The target was profilin, with this sequence: MSAWQPYIDNLMADKTCQNATIVGCQTRSVWASTPGPFASISPAEIDMLLTKDRSSLFTNGITLAGQKCSVIRDNLFVETEWTMDIRTKNQSGGPTYNIAVSKSNQTLVIVEAKEGVHGGVINKKVFEMGDYLRKSGY

The starting binder was this nanobody: QLQLVESGGGLVQAGGSMRLSCAASGTISNLILGWHRQAPGKQRELVAKIFLMLTIYDDSVKGRFTISRDNTKNTVYLQMNSLKVEDTAVYYCAARRFFDSTEIYWGQGTQVTVSS

This is the structural model for those sequences.
């Protein structure tokens, strides 16, 4: 079990999220995650989250574990903010889910909300965890 | 629900050391734990925080203060070394489950006075 798994447990404990992961920025690898799709986020998908060409994210969208998503708001590289809001697409008309990303020095903290959970709730969640990791040296 | 009781405060000369303790009425192992302080006329400010394996410190206390915990005793500690007059404050123990500001439990505080 990764030493980072208890941080995933904390992100999941209030039951607002269905998926969570902490990934390393340099290695492009998952440090810890919930079981299922967020364990399978690829290095290429992590590279897209970290792209220098931020405007292309709004034009082209992104994928996470193969799930197509729209970028709603991007402050991932904006000092003091370091968050990004994303929403899954569903071409069949079924439910969509909010996703929030926070960047520390070494990590991305990513959560996917349950159906009906507002993006602001999970944005604050990842901001606070990411801020703690940044202030602790990660 | 959770009750926190600080102890160990008092009068100490500048350059001295002091250890604060915070006894919790229940399990602390998965809580976010911290020490805050409030000097006269100032707002309460974070001193140190611990969650699992990671700690953070206010810049003014880095290298001088150490937060720690003993989960088997449900106790949080603040070791304060190289004390300065500006460390004079009421020190509060705090606990919460989530970083995103749900319910926060506070102790009643313990006075630390550093004399020159």
């Amino acid at each position: 079990m990764s030493a980072w798994q208890p941080y995933i447990d904390n992100l999941m404990a209030d039951k607002t999220c269905q998926n969570a992961t902490i990934v390393g920025c340099q290695t492009r690898s998952v440090w810890a995650s919930t079981p299922g799709p967020f364990a399978s986020i690829s290095p290429a998908e992590i590279d897209m989250l970290l792209t220098k060409d931020r405007s292309s994210l709004f034009t082209n969208g992104i994928t996470l574990a193969g799930q197509k998503c729209s970028v709603i708001r991007d402050n991932l590289f904006v000092e003091t903010e370091w968050t990004m809001d994303i929403r899954t697409k569903n071409q069949s008309g079924g439910p969509t889910y909010n996703i929030a990303v926070s960047k520390s020095n070494q990590t991305l903290v990513i959560v996917e909300a349950k159906e009906g959970v507002h993006g602001g709730v999970i944005n604050k969640k990842v901001f606070e965890m990411g801020d703690y990791l940044r202030k602790s040296g990660y | 629900q959770l009750q926190l009781v600080e102890s160990g405060g008092g009068l100490v000369q500048a350059g001295g050391s002091m250890r604060l303790s915070c006894a919790a009425s229940g399990t602390i192992s998965n809580l976010i734990l911290g020490w805050h302080r409030q000097a006269p006329g100032k707002q309460r400010e974070l001193v140190a925080k611990i969650f699992l394996m990671l700690t953070i410190y206010d810049d003014s206390v880095k290298g001088r203060f150490t937060i720690s915990r003993d989960n088997t005793k449900n106790t949080v500690y603040l070791q304060m070394n190289s004390l300065k007059v500006e460390d004079t404050a009421v020190y509060y123990c705090a606990a919460r489950r989530f970083f995103d500001s749900t319910e926060i439990y506070w102790g009643q505080g313990t006075q630390v006075t550093v004399s020159s």

All the structures and binding outcomes described here were predicted by computer, and none was measured.

## Variant 1

We began with I32L+M53E in the binder, numbered sequentially along its chain, and it badly underperformed the starting sequence in silico. I32, in CDR1, had made no steady contact, while M53, in CDR2, had rested against profilin's A3, W4 and Y7 and made a backbone hydrogen bond to Y7. The variant could not be placed reliably on the target, so the cause stayed open. The start remained our parent sequence, the best so far and the base for further edits.

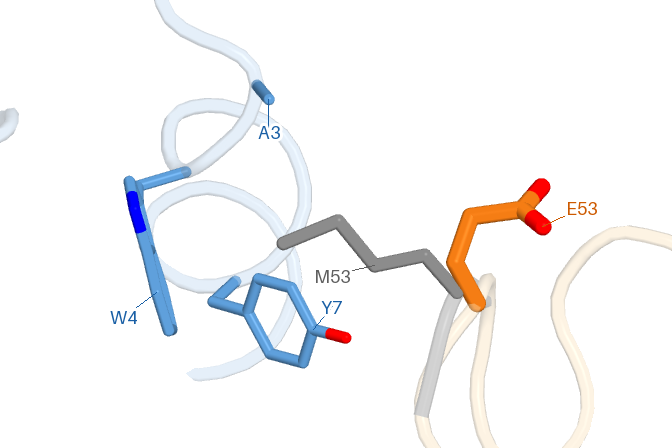
M53E near profilin's A3, W4 and Y7, laid onto the earlier pose, with the old side chain gray, the new one orange and target residues blue. Only one of the repeated predictions is pictured each time, with dashes for its possible hydrogen bonds; only those that persist from model to model count as bonds in the text.

## Variant 2

Next came M53D+R97S+F98Y+S101T, which was far superior by the score and became the parent sequence. D53 gave up methionine's packing but added a side-chain hydrogen bond to profilin's Y7. In CDR3, position 98 left the target's A13 and D14 for L11, K125, E128 and M129, where the tyrosine hydrogen bonded to the backbone of K125.

T101 turned a glancing contact with profilin's K124 into packing and a hydrogen bond. Position 97 lost its backbone bond to the target's N10, which the binder's N30 now engaged. The new polar contacts and the reseated CDR3 may both have helped, but no single edit could take the credit.

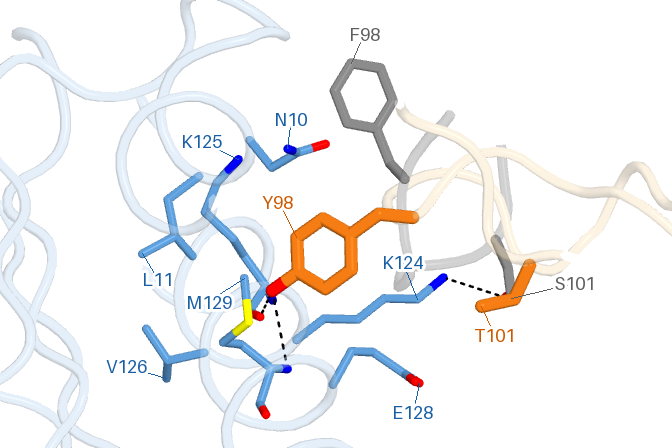
F98Y and S101T with profilin's N10, L11, K124, K125, E128 and M129.

## Variant 3

D53E+L54A+T101R+E103K underperformed the parent sequence in silico and was set aside. L54 had nestled among profilin's W4, Y7, Y132, S136 and Y138. Now the pose shifted: A54 met only the target's G137 and Y138, and E53 traded the bonds to Y7 for a backbone bond to Y138. R101 lost hold of profilin's K124, and position 103 stayed out of contact. Plausibly, alanine was too small to anchor CDR2 among those aromatic rings.

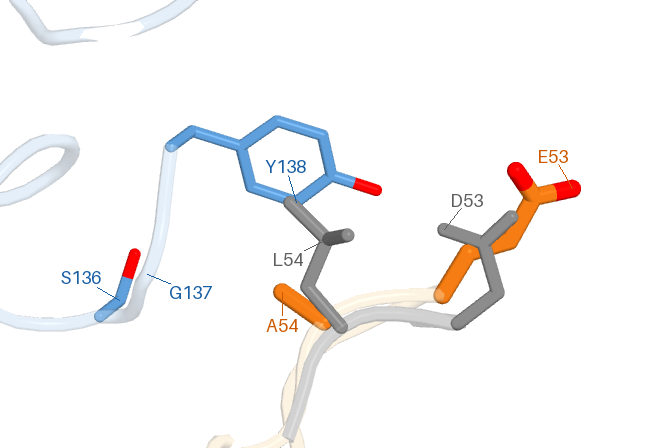
L54A and D53E beside profilin's S136, G137 and Y138, with the old binder laid onto the new pose.

## Variant 4

With L54A+I56V, the result was far inferior by the score, and no dependable binding pose emerged. In the parent sequence, I56 had lain against profilin's Y132, K135 and S136, extending the patch covered by L54. Both edits removed nonpolar bulk, probably leaving too little to fill that part of the interface.

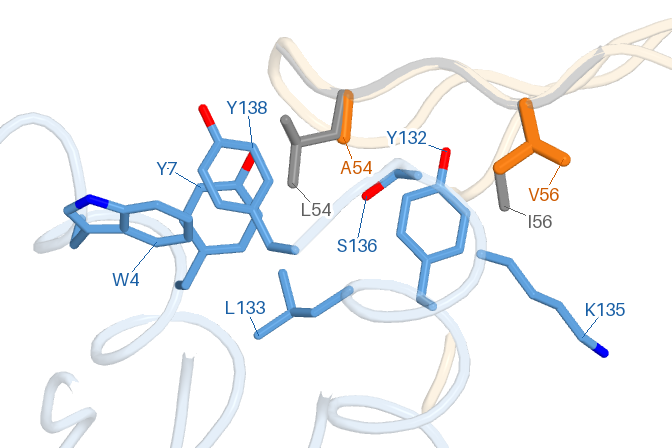
L54A and I56V, overlaid on the earlier pose, among profilin's W4, Y7, Y132, K135, S136 and Y138.

## Variant 5

What about restoring two starting residues, with S97R+Y98F? This outperformed the parent sequence in silico, and both edits were carried forward. Position 97 had no steady contact before or after. F98 lacked tyrosine's hydrogen bond and settled against profilin's E128, M129 and Y132, where a methionine and an aromatic ring offered good company for a nonpolar side chain.

Nearby, the binder's F99 left the target's A13 and D14 and gained E128, while the binder's I32 reached Y132. Better seating of the two phenylalanines may explain the gain. Only M53D+S101T now separated this design from the start, so that pair accounted for the progress to this point.

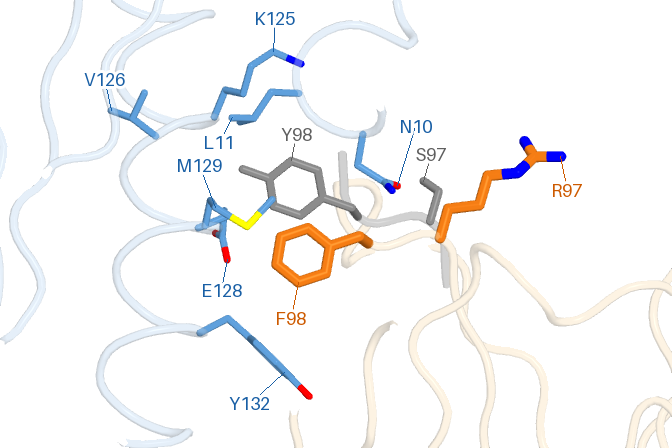
Y98F and S97R with profilin's L11, K125, E128, M129 and Y132.

## Variant 6

F51Y+L54T underperformed the new parent sequence by a wide margin in silico. F51 had sat at the heart of the site, against profilin's Y7, N10, M129 and Y132, with backbone hydrogen bonds to both tyrosines. The variant yielded no trustworthy complex. Each edit brought a hydroxyl into a closely packed spot, which may have been costly without a hydrogen-bond partner.

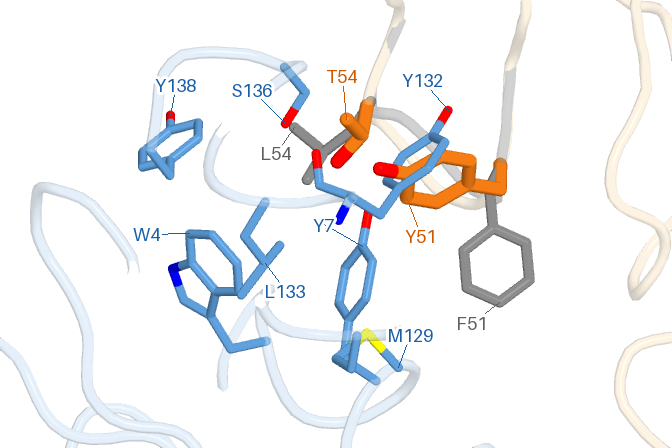
L54T and F51Y, placed on the earlier pose, near profilin's W4, Y7, M129, Y132 and Y138.

## Variant 7

The pair L54H+F98R was also far inferior by the score, and its placement was uncertain. L54 had contacted profilin's W4, Y7, S136 and Y138, and F98 had covered E128, M129 and Y132. Arginine might have seemed a natural partner for the target's E128, but the likelier reading was that polar replacements suited one or both of these largely nonpolar patches poorly.

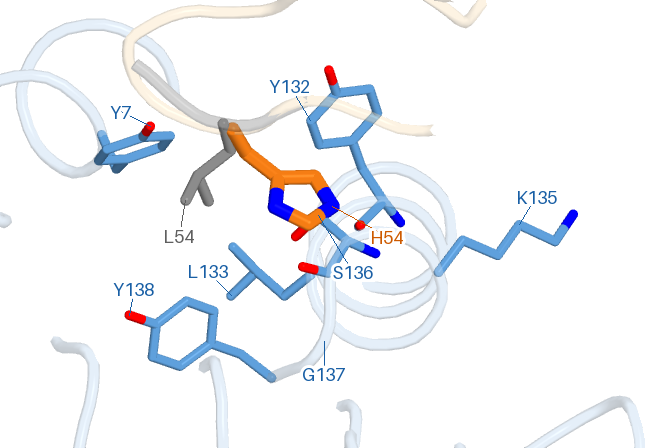
L54H, laid onto the earlier pose, with profilin's Y7, Y132, S136 and Y138.

## Variant 8

At the same positions, L54I+F98W underperformed the parent sequence in silico. I54 kept the backbone bond to profilin's Y132 and its aromatic neighbours, exchanging packing against S136 for Y132. W98 left the target's Y132, spread onto L11 and K125, and hydrogen bonded to N10, while the binder's F99 lost K125. The larger ring may have crowded F99, or isoleucine's branching may have fitted less well.

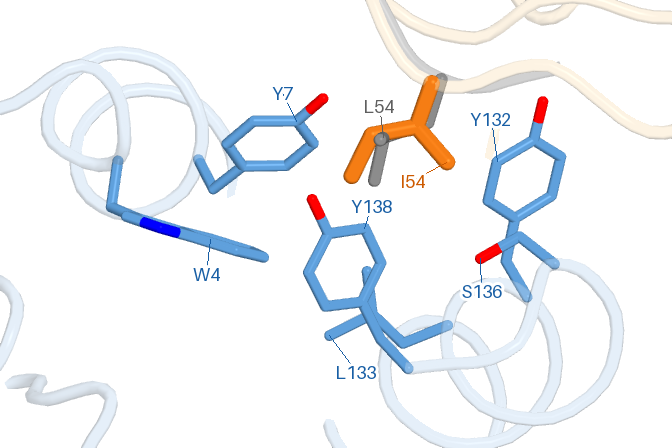
L54I among profilin's W4, Y7, Y132, S136 and Y138.

## Variant 9

We then came to I32F+K49H+L52N+T101V, which proved far inferior by the score. I32 and K49 had both leaned on profilin's Y132, L52 had covered P6 and Y7, and T101 by now had no steady contact. Crowding around Y132 or loss of leucine's nonpolar surface could have been responsible, but without a credible pose we could not tell.

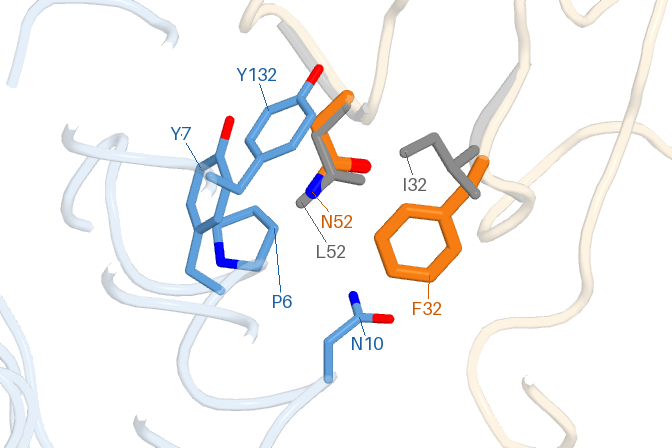
L52N and I32F, overlaid on the earlier pose, beside profilin's P6, Y7, N10 and Y132.

## Variant 10

In silico, L54V+F99L greatly underperformed the parent sequence. V54 made backbone bonds to profilin's Y7 and Y132 but no longer reached W4 or S136. Where F99 had spanned the target's L11, K125 and E128, L99 held only K125. The binder's I32 and F98 also came away from Y132, and D53 lost its side-chain bond to Y7. Staying hydrophobic was apparently not enough when the side chains shrank.

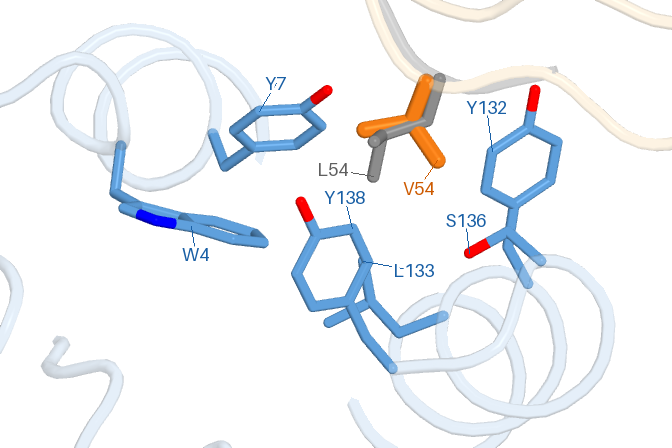
L54V with profilin's W4, Y7, Y132, S136 and Y138.

## Variant 11

I56Y+F99I came out far inferior by the score. I56 had lain along profilin's Y132, K135 and S136, and F99 against L11, K125 and E128, but no reliable arrangement was found for their replacements. Tyrosine may have been too bulky for the first patch, or isoleucine a poor substitute for a flat ring at the second.

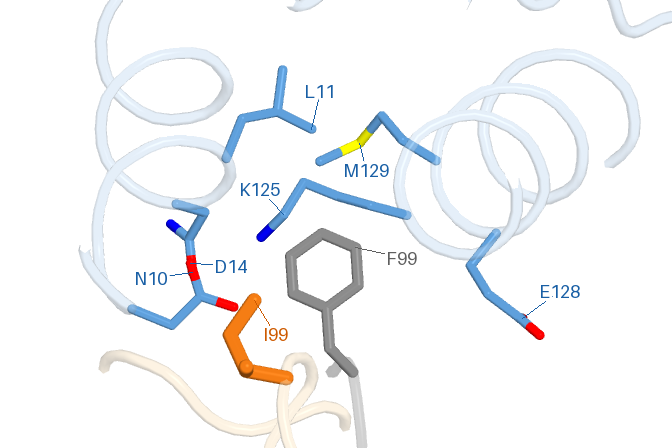
F99I, placed on the earlier pose, near profilin's L11, D14, K125 and E128.

## Variant 12

For L52S+R97D, the score again marked the variant as far inferior, with no convincing pose. R97 had held no steady contact, whereas L52 had covered the rings of profilin's P6 and Y7. Small, polar serine was therefore the more obvious suspect, although the charge reversal at 97 could have contributed.

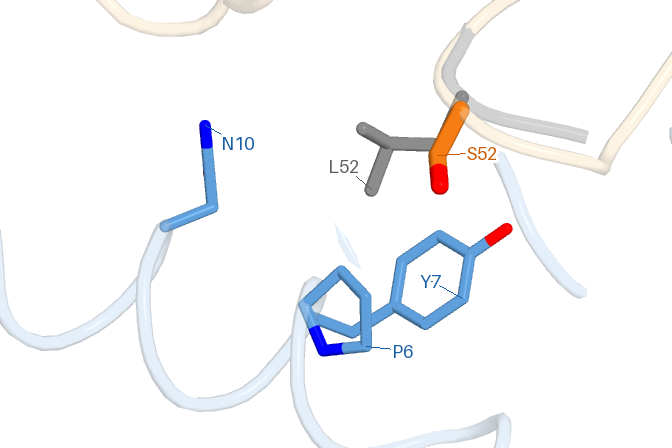
L52S beside profilin's P6, Y7 and N10.

## Variant 13

F51H+D53S heavily underperformed in silico and could not be positioned with confidence. Both old residues had hydrogen bonded to profilin's Y7, and F51 had also bridged across to M129 and Y132. Histidine offered a smaller, more polar ring and serine a shorter reach, so either could have loosened the predicted grip around Y7.

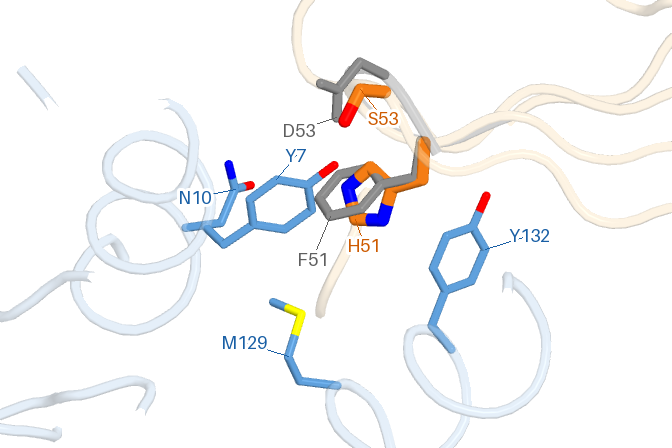
F51H and D53S, laid onto the earlier pose, with profilin's Y7, N10, M129 and Y132.

## Variant 14

I32L+T55P was superior by the score and became the parent sequence. The contacts did little to explain why. L32 met profilin's Y132 as isoleucine had, P55 only grazed Y132 and S136 as threonine had, and the binder's D53 lost its backbone bond to Y7 while keeping the side-chain one. Proline may have steadied CDR2, or leucine may have fitted more comfortably. Since I32L had also appeared in variant 1, sharing in a poor result had not ruled it out.

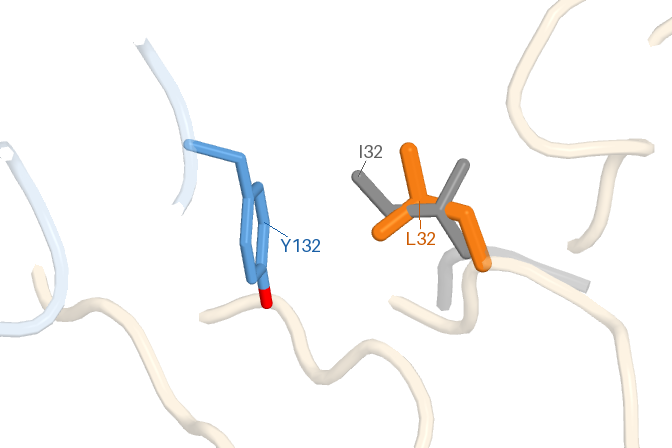
I32L next to profilin's Y132.

## Variant 15

D53E+P55T+R97D+T101S performed about level with the parent sequence in silico and was not adopted. E53 made a backbone bond to profilin's Y7 in place of aspartate's side-chain bond, T55 remained at the fringe, and the binder's L54 gained packing against Y132. Positions 97 and 101 stayed out of steady contact, which probably explained their tolerance.

Unless the edits offset one another, this pointed to L52S as the trouble in variant 12. It also showed that glutamate at 53 could be accommodated here, leaving variant 1 unexplained.

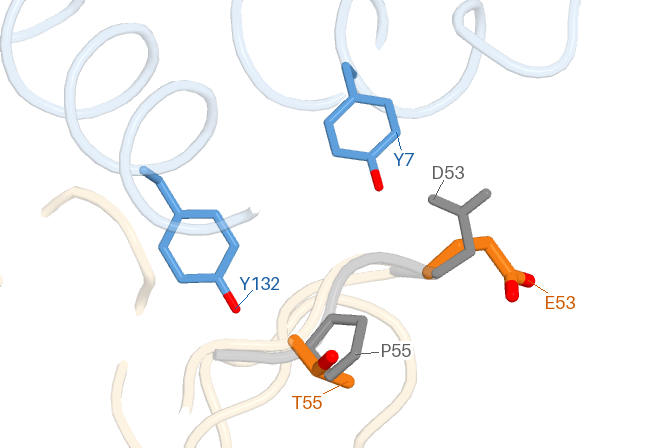
D53E and P55T with profilin's Y7 and Y132.

## Variant 16

L32Y+F99W was far inferior to the parent sequence by the score. Y32 still rested against profilin's Y132, but W99 abandoned L11, K125 and E128 for D14. The hydrogen bonds from the binder's N30 and D53 to the target's N10 and Y7 disappeared too. Tryptophan seemed too large for phenylalanine's place, though a cost from Y32 could not be excluded.

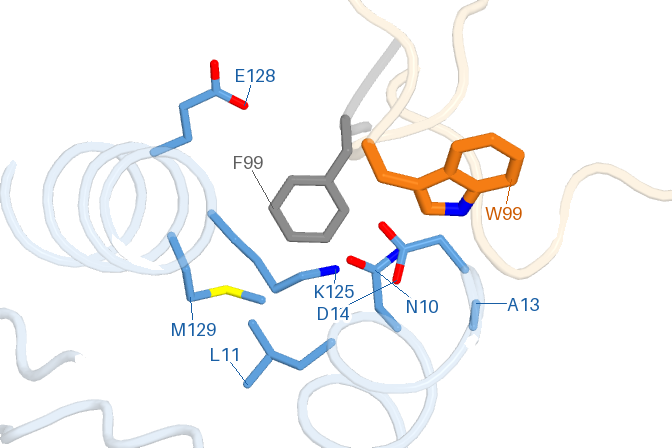
F99W near profilin's L11, A13, D14, K125 and E128.

## What the predictions favored

The best design overall was variant 14, with this sequence: QLQLVESGGGLVQAGGSMRLSCAASGTISNLLLGWHRQAPGKQRELVAKIFLDLPIYDDSVKGRFTISRDNTKNTVYLQMNSLKVEDTAVYYCAARRFFDTTEIYWGQGTQVTVSS

It carried I32L+M53D+T55P+S101T and far outperformed the start in silico, with a confidently modelled interface.

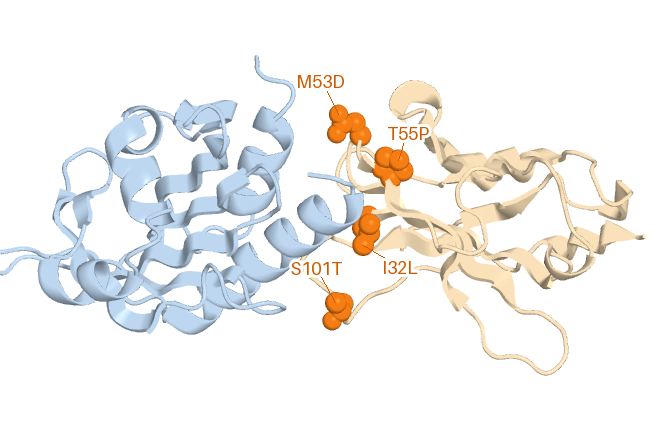
The whole final complex, with profilin pale blue, the binder pale orange and side chains that differ from the start as orange spheres.

So what did profilin want from a binder? The predictions favored closely fitted hydrophobic side chains across the helices bearing its Y7 and Y132. In CDR2, that meant phenylalanine at 51 between those tyrosines, leucine at 52 over P6 and Y7, leucine at 54 reaching W4 and Y138, and isoleucine at 56 beside K135 and S136. In CDR3, it meant phenylalanines at 98 and 99, together covering the target's L11, K125, E128, M129 and Y132.

Around this core, the binder's L32 and K49 leaned on Y132, F51 and L54 supplied backbone hydrogen bonds, and N30 and D53 bonded to profilin's N10 and Y7, respectively. Position 53 appeared to accept either acidic residue, 55 either proline or threonine, and 97 and 101 looked permissive.

The predictions disfavored variants that shrank L54, put polar side chains at 51, 52 or 54, or replaced the CDR3 phenylalanines with smaller, larger or charged residues. Those edits always came with others, so each warning was an inference. The best supported concerned L54, since every variant that replaced it underperformed in silico.